# Designing a minibinder against a RelE/StbE family toxin

The target is a type II toxin-antitoxin system mRNA interferase toxin of the RelE/StbE family, from the Terrabacteria group.

Target sequence: MPSYRSFVFTDTFLDSYTSRDFSAADRARFKRALRLLDEDERHPSLRLHQLQGPLAGVWSVSASDVLRITFERLDGGRKLLGVCSRHYDR

Starting binder sequence: MASRPYVAAYELGPEEEREFLRRFRLFRKALPDRDLFQIEQDLGGPLSDIYVFAMRPASEEERRALAEALAGFDIEARDEP

A model of the two together, with the target as the first chain:
Amino acid sequence: MPSYRSFVFTDTFLDSYTSRDFSAADRARFKRALRLLDEDERHPSLRLHQLQGPLAGVWSVSASDVLRITFERLDGGRKLLGVCSRHYDR
Amino acid sequence: MASRPYVAAYELGPEEEREFLRRFRLFRKALPDRDLFQIEQDLGGPLSDIYVFAMRPASEEERRALAEALAGFDIEARDEP
């Protein structure tokens, strides 16, 4: 069985990560957040939290004040990457 | 039987990374077995090293389709990352 690193790169993640909404600088911030998440998901800058309501079971981390990445947890500590997004409020 | 952890490896600059991932996602969406090829990305440094895995032995057609979708990127030998 091939070995993954910590993350599964989903179509949803790749669609959002590569969208025209994000600059190269934004992508560098997403990558830094993923590196921190892999190293220490409790790092304060990540502001790790679980989403509520219809998205229960989905987790969120911050890549900046406005940039976020979601994920779900898999067996063995791996993370199924969700969406890259920009949030100005909430 | 020799085991190969990667079917292909790429070393990409920031602009190449985006285009590579764009093509890879389009290619994966078009496959009947969308989970066959997966990637792993080295998340450090200014260059991106991306490794492609097959989750089962890929057919000749499947390997050719992958190579076609990613044509033009710098490809390392399949036996080494």
């Amino acid at each position: 069985m091939p070995s993954y690193r910590s993350f599964v790169f989903t179509d949803t993640f790749l669609d959002s990560y590569t969208s025209r909404d994000f600059s190269a600088a934004d992508r560098a911030r997403f990558k830094r957040a993923l590196r921190l998440l892999d190293e220490d998901e409790r790092h304060p800058s990540l502001r790790l939290h679980q989403l509520q309501g219809p998205l229960a079971g989905v987790w969120s981390v911050s890549a900046s004040d406005v940039l976020r990445i979601t994920f779900e947890r898999l067996d063995g500590g791996r993370k199924l990457l969700g969406v890259c997004s920009r949030h100005y409020d909430r | 039987m020799a085991s190969r952890p990667y079917v292909a490896a790429y070393e990409l600059g920031p602009e190449e990374e985006r285009e590579f991932l764009r093509r890879f996602r389009l290619f994966r969406k078009a496959l009947p077995d969308r989970d066959l090829f997966q990637i792993e990305q080295d998340l450090g440094g200014p260059l991106s090293d991306i490794y492609v895995f097959a989750m089962r032995p890929a057919s000749e057609e499947e390997r050719r389709a992958l190579a076609e979708a990613l044509a033009g990127f710098d490809i390392e030998a399949r036996d080494e990352p």

All structures and binding outcomes here are computed predictions, not laboratory measurements.

## Strand 1 and the middle of helix 1

Problem: The binder's Pro5, in strand 1, has no lasting contact with the target. What does P5L do?

Solution: The predicted effect is strongly positive, and this mutant becomes the running best. Leu5 makes no lasting contact either, but binder Glu15 gains salt bridges to target Arg20 and Arg27, and binder Arg18 now rests against Arg20. Proline lacks a backbone NH and often suits strands poorly, so leucine may help indirectly by steadying the fold.

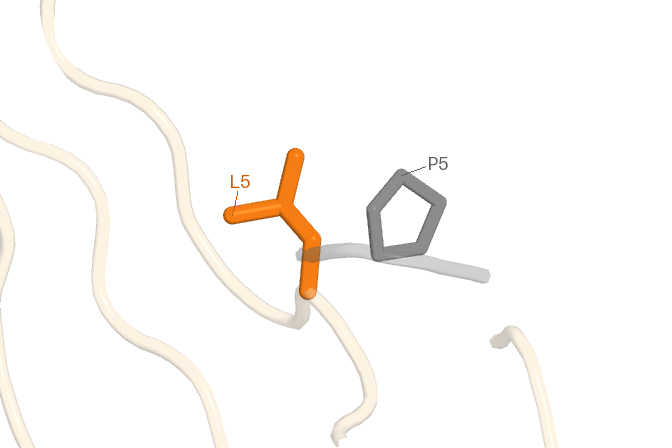
P5L, with the old side chain gray and the new one orange; target residues, blue in close-ups, are too distant to appear here. Here and below, any dashes link polar atoms that lie close in one sampled model; only those that persist from model to model count as bonds in the text.

Problem: Phe24, in the binder's helix 1, lies against target Leu14. How does F24K compare with the running best?

Solution: It has a large negative predicted effect, and Phe24 stays. The mutant cannot be placed on the target with confidence. A likely reason is that lysine brings a charge into a nonpolar contact.

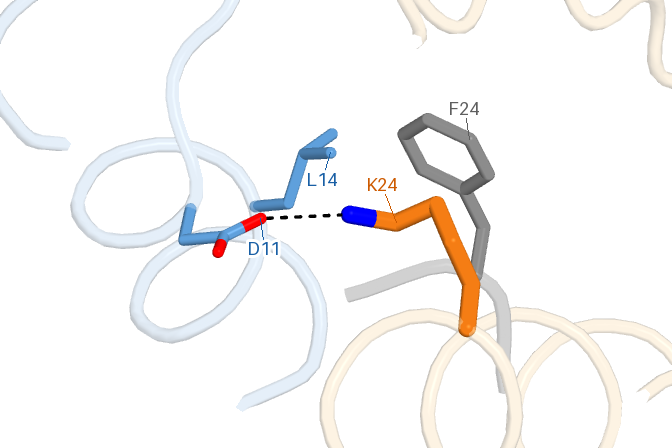
F24K beside target Asp11 and Leu14.

Problem: Binder Arg28 forms a salt bridge with target Asp11 and a hydrogen bond to the backbone of target Phe9. What happens with R28K?

Solution: The predicted effect is negative, so arginine is kept. Lys28 preserves the salt bridge but loses the backbone bond, and binder Glu17 stops packing against target Lys31. Charge alone seems insufficient: arginine's broad guanidinium group can serve two partners at once.

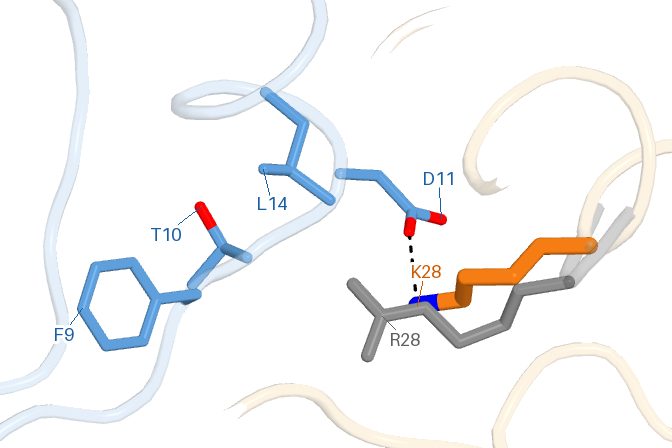
R28K with target Phe9, Thr10, Asp11 and Leu14.

## Strand 2 and helix 1 around target Leu14 and Tyr17

Problem: Gln41, in the binder's strand 2, touches target Phe9. What comes of Q41W?

Solution: The effect is predicted to be positive, and Q41W joins P5L in the running best. Trp41 reaches target Tyr17 and Lys31 as well as Phe9. Binder Glu15 and Arg18 lose their contacts with target Arg20, and binder Glu17 no longer packs against Tyr17. The large indole probably outweighs these losses by covering two aromatic residues and the nonpolar stem of the lysine.

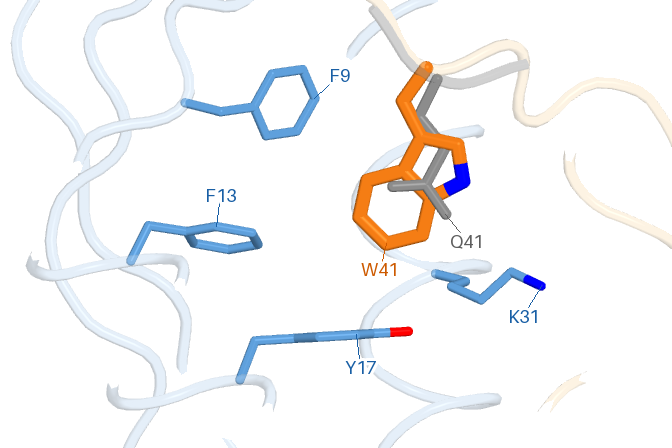
Q41W among target Phe9, Phe13, Tyr17 and Lys31.

Problem: Binder Arg25 lies against target Leu14 and Asp15, with a salt bridge to Asp15 and a hydrogen bond to Thr18. How does R25F fare?

Solution: This substitution has a positive predicted effect and is carried forward. Phe25 gives up those polar bonds and lies across target Asp11, Leu14 and Asp15. Also lost are binder Ser3's hydrogen bond to target Arg5, binder Glu15's salt bridge to target Arg27 and binder Lys29's packing against Asp11. Despite the nearby acids, covering the surface around Leu14 appears to be worth more than pairing charges.

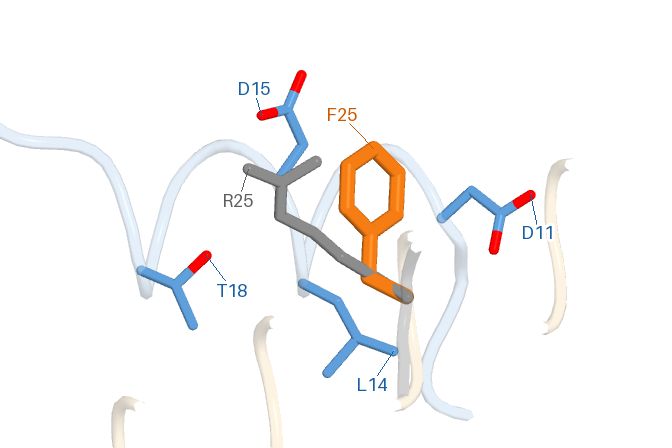
R25F with target Asp11, Leu14, Asp15 and Thr18.

Problem: Binder Leu21 nestles against target Leu14 and Tyr17. What is the effect of L21K?

Solution: Strongly negative, by prediction, and the running best is unchanged. No reliable arrangement of the complex emerges. As at position 24, burying a charge against the target's hydrophobic patch is the probable cost.

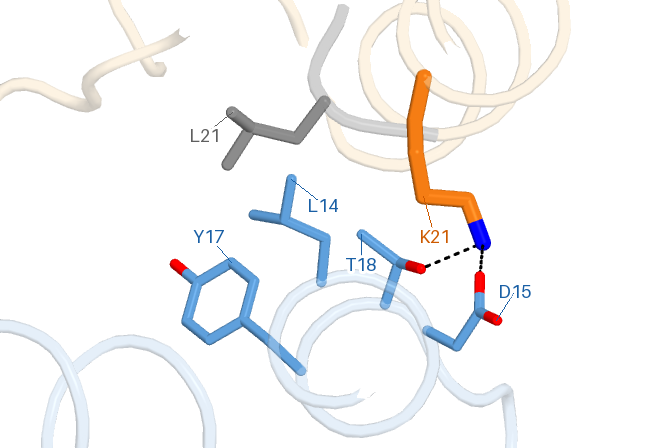
L21K near target Leu14, Asp15, Tyr17 and Thr18.

Problem: Binder Glu17 hydrogen-bonds to target Tyr17 and lies along target Lys31, forming a salt bridge with it. What does E17N change?

Solution: The predicted effect is large and negative, so Glu17 remains. The mutant has no dependable placement from which to read contacts. Asparagine is shorter and neutral, so it cannot supply the salt bridge and may not reach the tyrosine.

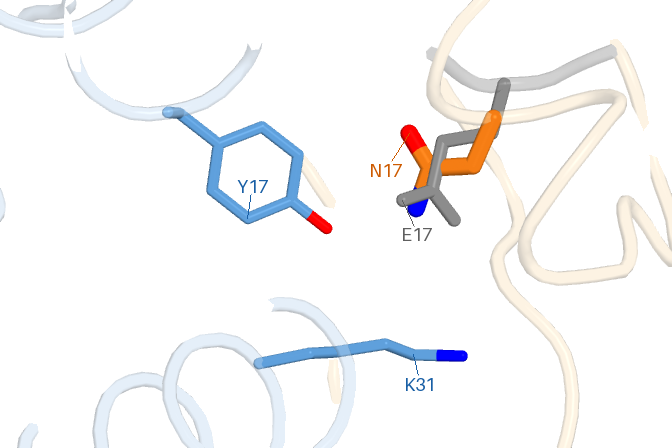
E17N with target Tyr17 and Lys31.

Problem: Asp42, in the binder's strand 2, makes no consistent contact with the target. Does D42N matter?

Solution: The predicted effect is about neutral, and the substitution is not adopted. Asn42 only grazes target Met1 and Pro2, while salt bridges appear from binder Glu15 to target Arg27 and from binder Glu40 to target Arg5. Position 42 seems too peripheral for its charge to count for much.

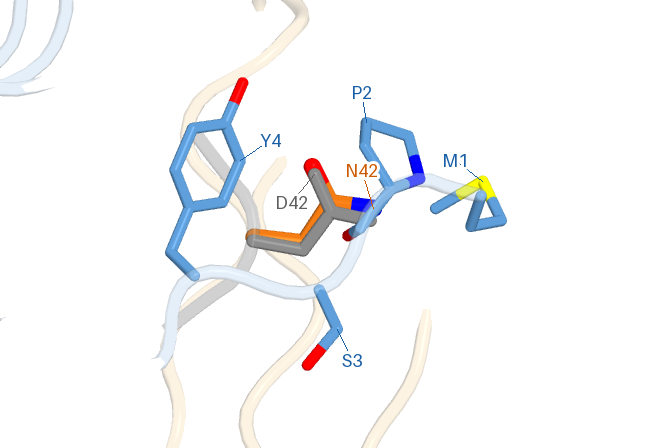
D42N beside target Met1, Pro2, Ser3 and Tyr4.

Problem: E17G removes the binder side chain that bonds to target Tyr17 and Lys31. How does this mutant do?

Solution: A strongly negative effect is predicted, and glutamate again stays. Gly17 has no persistent contact with the target, and the binder sits differently. Together with E17N, this suggests that the glutamate's bonds help set the binder's orientation. Glycine may also loosen the helix.

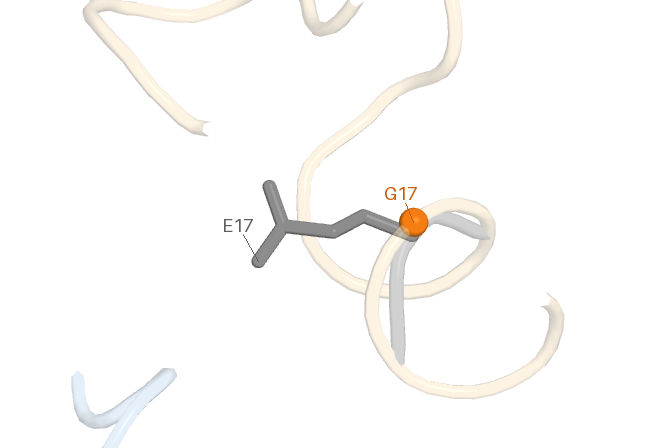
E17G, with the old binder laid onto the new pose and no target residue near enough to draw.

## Helix 1 beside target Phe9 and Asp11

Problem: Binder Arg28 links the backbone of target Phe9 with the side chain of target Asp11. What follows from R28T?

Solution: The prediction is a large negative effect, and the mutant is set aside. Where it would sit on the target is uncertain. Threonine is probably too short for either partner, and its branched side chain is also less suited to a helix.

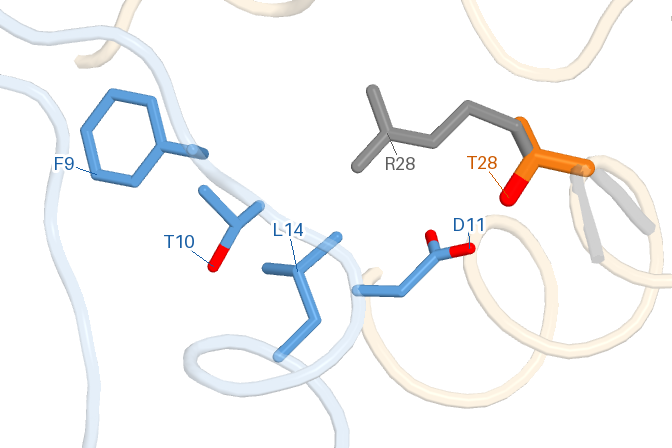
R28T laid onto the earlier design's pose, with target Phe9, Thr10, Asp11 and Leu14.

Problem: R28N puts a small amide in place of the same arginine, the partner of target Phe9 and Asp11. What is the result?

Solution: Its predicted effect is negative, and the running best keeps Arg28. Asn28 hydrogen-bonds to Asp11, and binder Leu43 gains contact with target Arg35, but the salt bridge and backbone bond are gone. Like lysine, asparagine retains a hold on Asp11, which may explain why neither suffers as much as threonine.

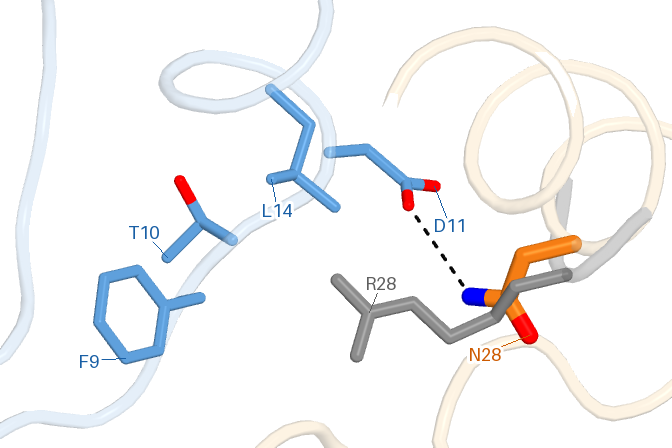
R28N facing target Phe9, Thr10, Asp11 and Leu14.

## The binder's strands and N-terminal loop

Problem: Phe53, in the binder's strand 3, has no regular contact with the target. What does adding a hydroxyl through F53Y do?

Solution: The predicted effect is negative, so Phe53 is retained. Tyr53 does not engage the target either. Elsewhere, target Arg5 gains a salt bridge with binder Glu40 but also comes close to the like charge of binder Arg4. These contacts do not clearly explain the result.

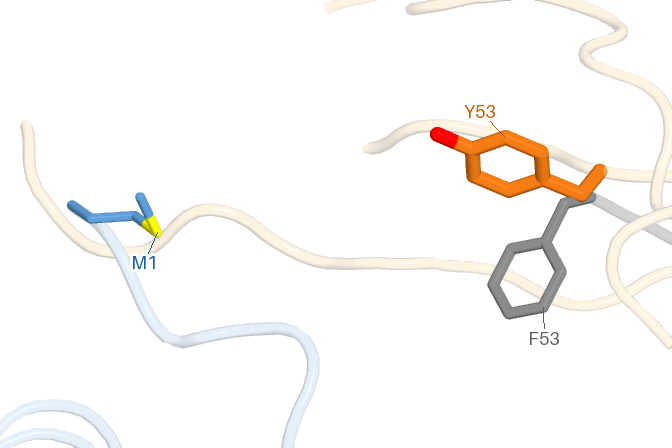
F53Y with target Met1.

Problem: Binder Trp41 spans target Phe9, Tyr17 and Lys31. How does W41V compare?

Solution: Valine has a strongly negative predicted effect, and tryptophan stays. Val41 touches only Phe9, and target Arg5 again pairs with binder Glu40 while lying near binder Arg4. Glutamine also reached only Phe9, so this position appears to need a side chain large enough to span the patch, beyond simply being hydrophobic.

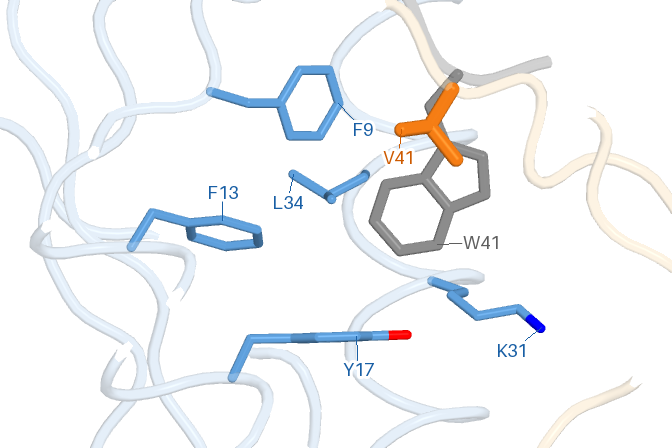
W41V among target Phe9, Phe13, Tyr17, Lys31 and Leu34.

Problem: Ser3, in the binder's N-terminal loop, has no stable target contact in the running best. What happens with S3D?

Solution: The effect is predicted to be negative and large, and the substitution is dropped. Asp3 has no stable contact either, so the contacts leave this result unexplained.

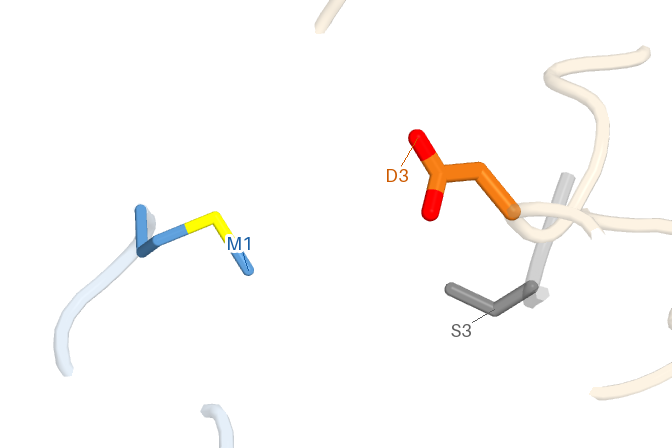
S3D with target Met1.

Problem: Ile39, in the binder's strand 2, rests on target Phe9. What does I39T bring?

Solution: A negative predicted effect leaves Ile39 in place. Thr39 still meets Phe9, binder Glu15 regains its salt bridge with target Arg27, and binder Glu17 again packs against target Tyr17. The smaller, more polar threonine probably covers the Phe9 ring less well, even though the contact survives.

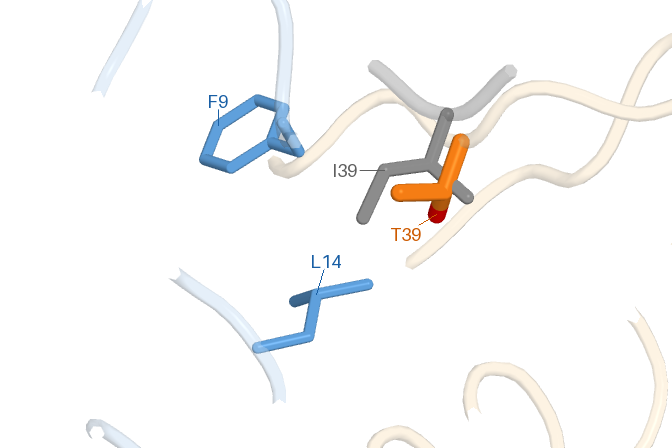
I39T beside target Phe9 and Leu14.

## Helix 1 opposite target Asp11 and Asp15

Problem: Binder Phe25 covers target Asp11, Leu14 and Asp15. What difference does F25M make?

Solution: Essentially none is predicted, and the running best keeps Phe25. Met25 touches the same residues, while binder Glu15 pairs with target Arg27 and binder Lys29 settles against Asp11. With phenylalanine ahead of arginine and methionine on a par with it, nonpolar bulk seems to matter more than an aromatic ring.

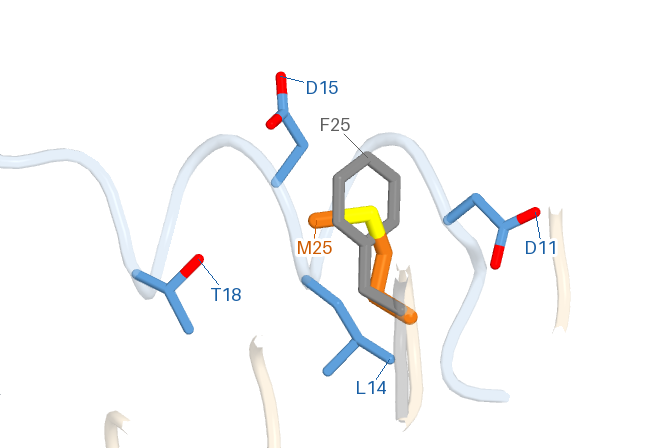
F25M with target Asp11, Leu14, Asp15 and Thr18.

Problem: R28Q offers a longer amide than asparagine where binder Arg28 bonds to target Phe9 and Asp11. How does it fare?

Solution: The predicted effect is strongly negative, and Arg28 stays. Gln28 merely brushes target Asp11 and Leu14. Its extra length yields no bond to Asp11, which fits the idea that keeping such a bond limits the loss for lysine and asparagine.

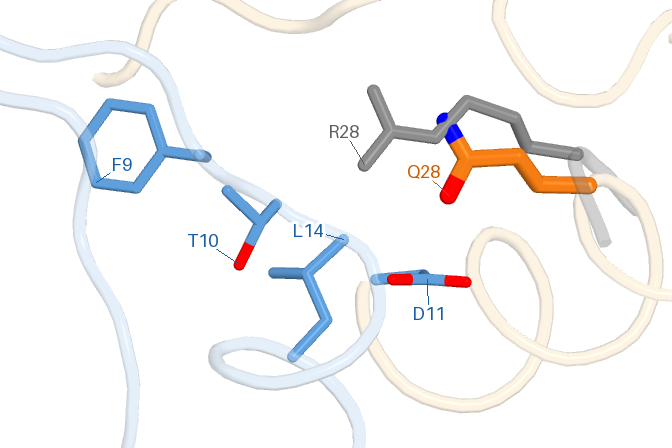
R28Q near target Phe9, Thr10, Asp11 and Leu14.

Problem: Binder Lys29 has only a glancing contact with target Asp11. What does the charge reversal K29E do?

Solution: It produces a large negative predicted effect and is not kept. The binder shifts to a different position, where Glu29 forms a salt bridge with target Arg78. Repulsion from target Asp11 and Asp15 plausibly disfavors the earlier arrangement.

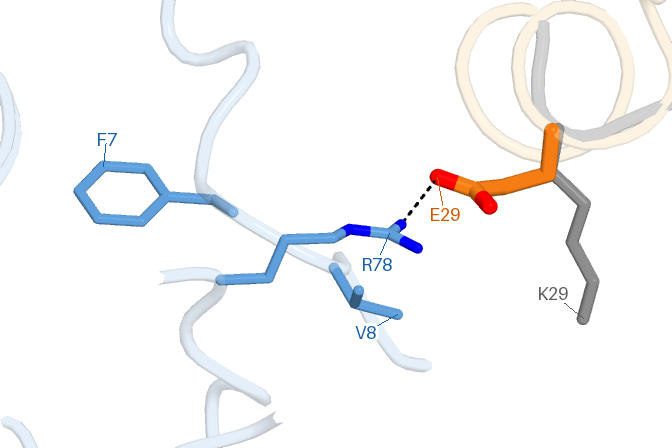
K29E, with the old binder laid onto the new pose, near target Phe7, Val8 and Arg78.

## The whole interface

The best design overall is P5L/R25F/Q41W. Relative to the start, the predicted effect is strongly positive, and the interface is modelled with confidence.

Final binder sequence: MASRLYVAAYELGPEEEREFLRRFFLFRKALPDRDLFQIEWDLGGPLSDIYVFAMRPASEEERRALAEALAGFDIEARDEP

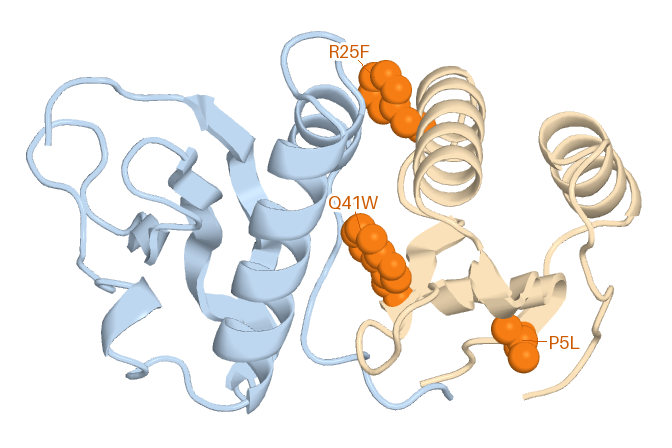
The final complex, with the target pale blue, the binder pale orange and the side chains changed by P5L/R25F/Q41W as orange spheres.

The predictions favor a binder that covers target Phe9, Leu14 and Tyr17 with nonpolar side chains. Helix 1 supplies Leu21, Phe24 and either phenylalanine or methionine at position 25. Strand 2 supplies Ile39 and the broad ring of Trp41. Away from the contact surface, leucine is favored over proline at binder position 5, possibly for the sake of the fold.

Around this core, the predictions favor long, charged side chains that each hold two partners: binder Glu17 for target Tyr17 and Lys31, and binder Arg28 for target Asp11 and the Phe9 backbone. Binder Arg22 and Arg34 also pair with target Asp15 and Asp11 respectively, though no mutant tests their contribution.

On the binder, the predictions argue against lysine at 21 or 24, smaller side chains at 17, 28, 39 or 41, and an acid at 29, beside the target's aspartates. They also disfavor aspartate at 3 and tyrosine at 53, so a position without a lasting target contact is not necessarily free to change.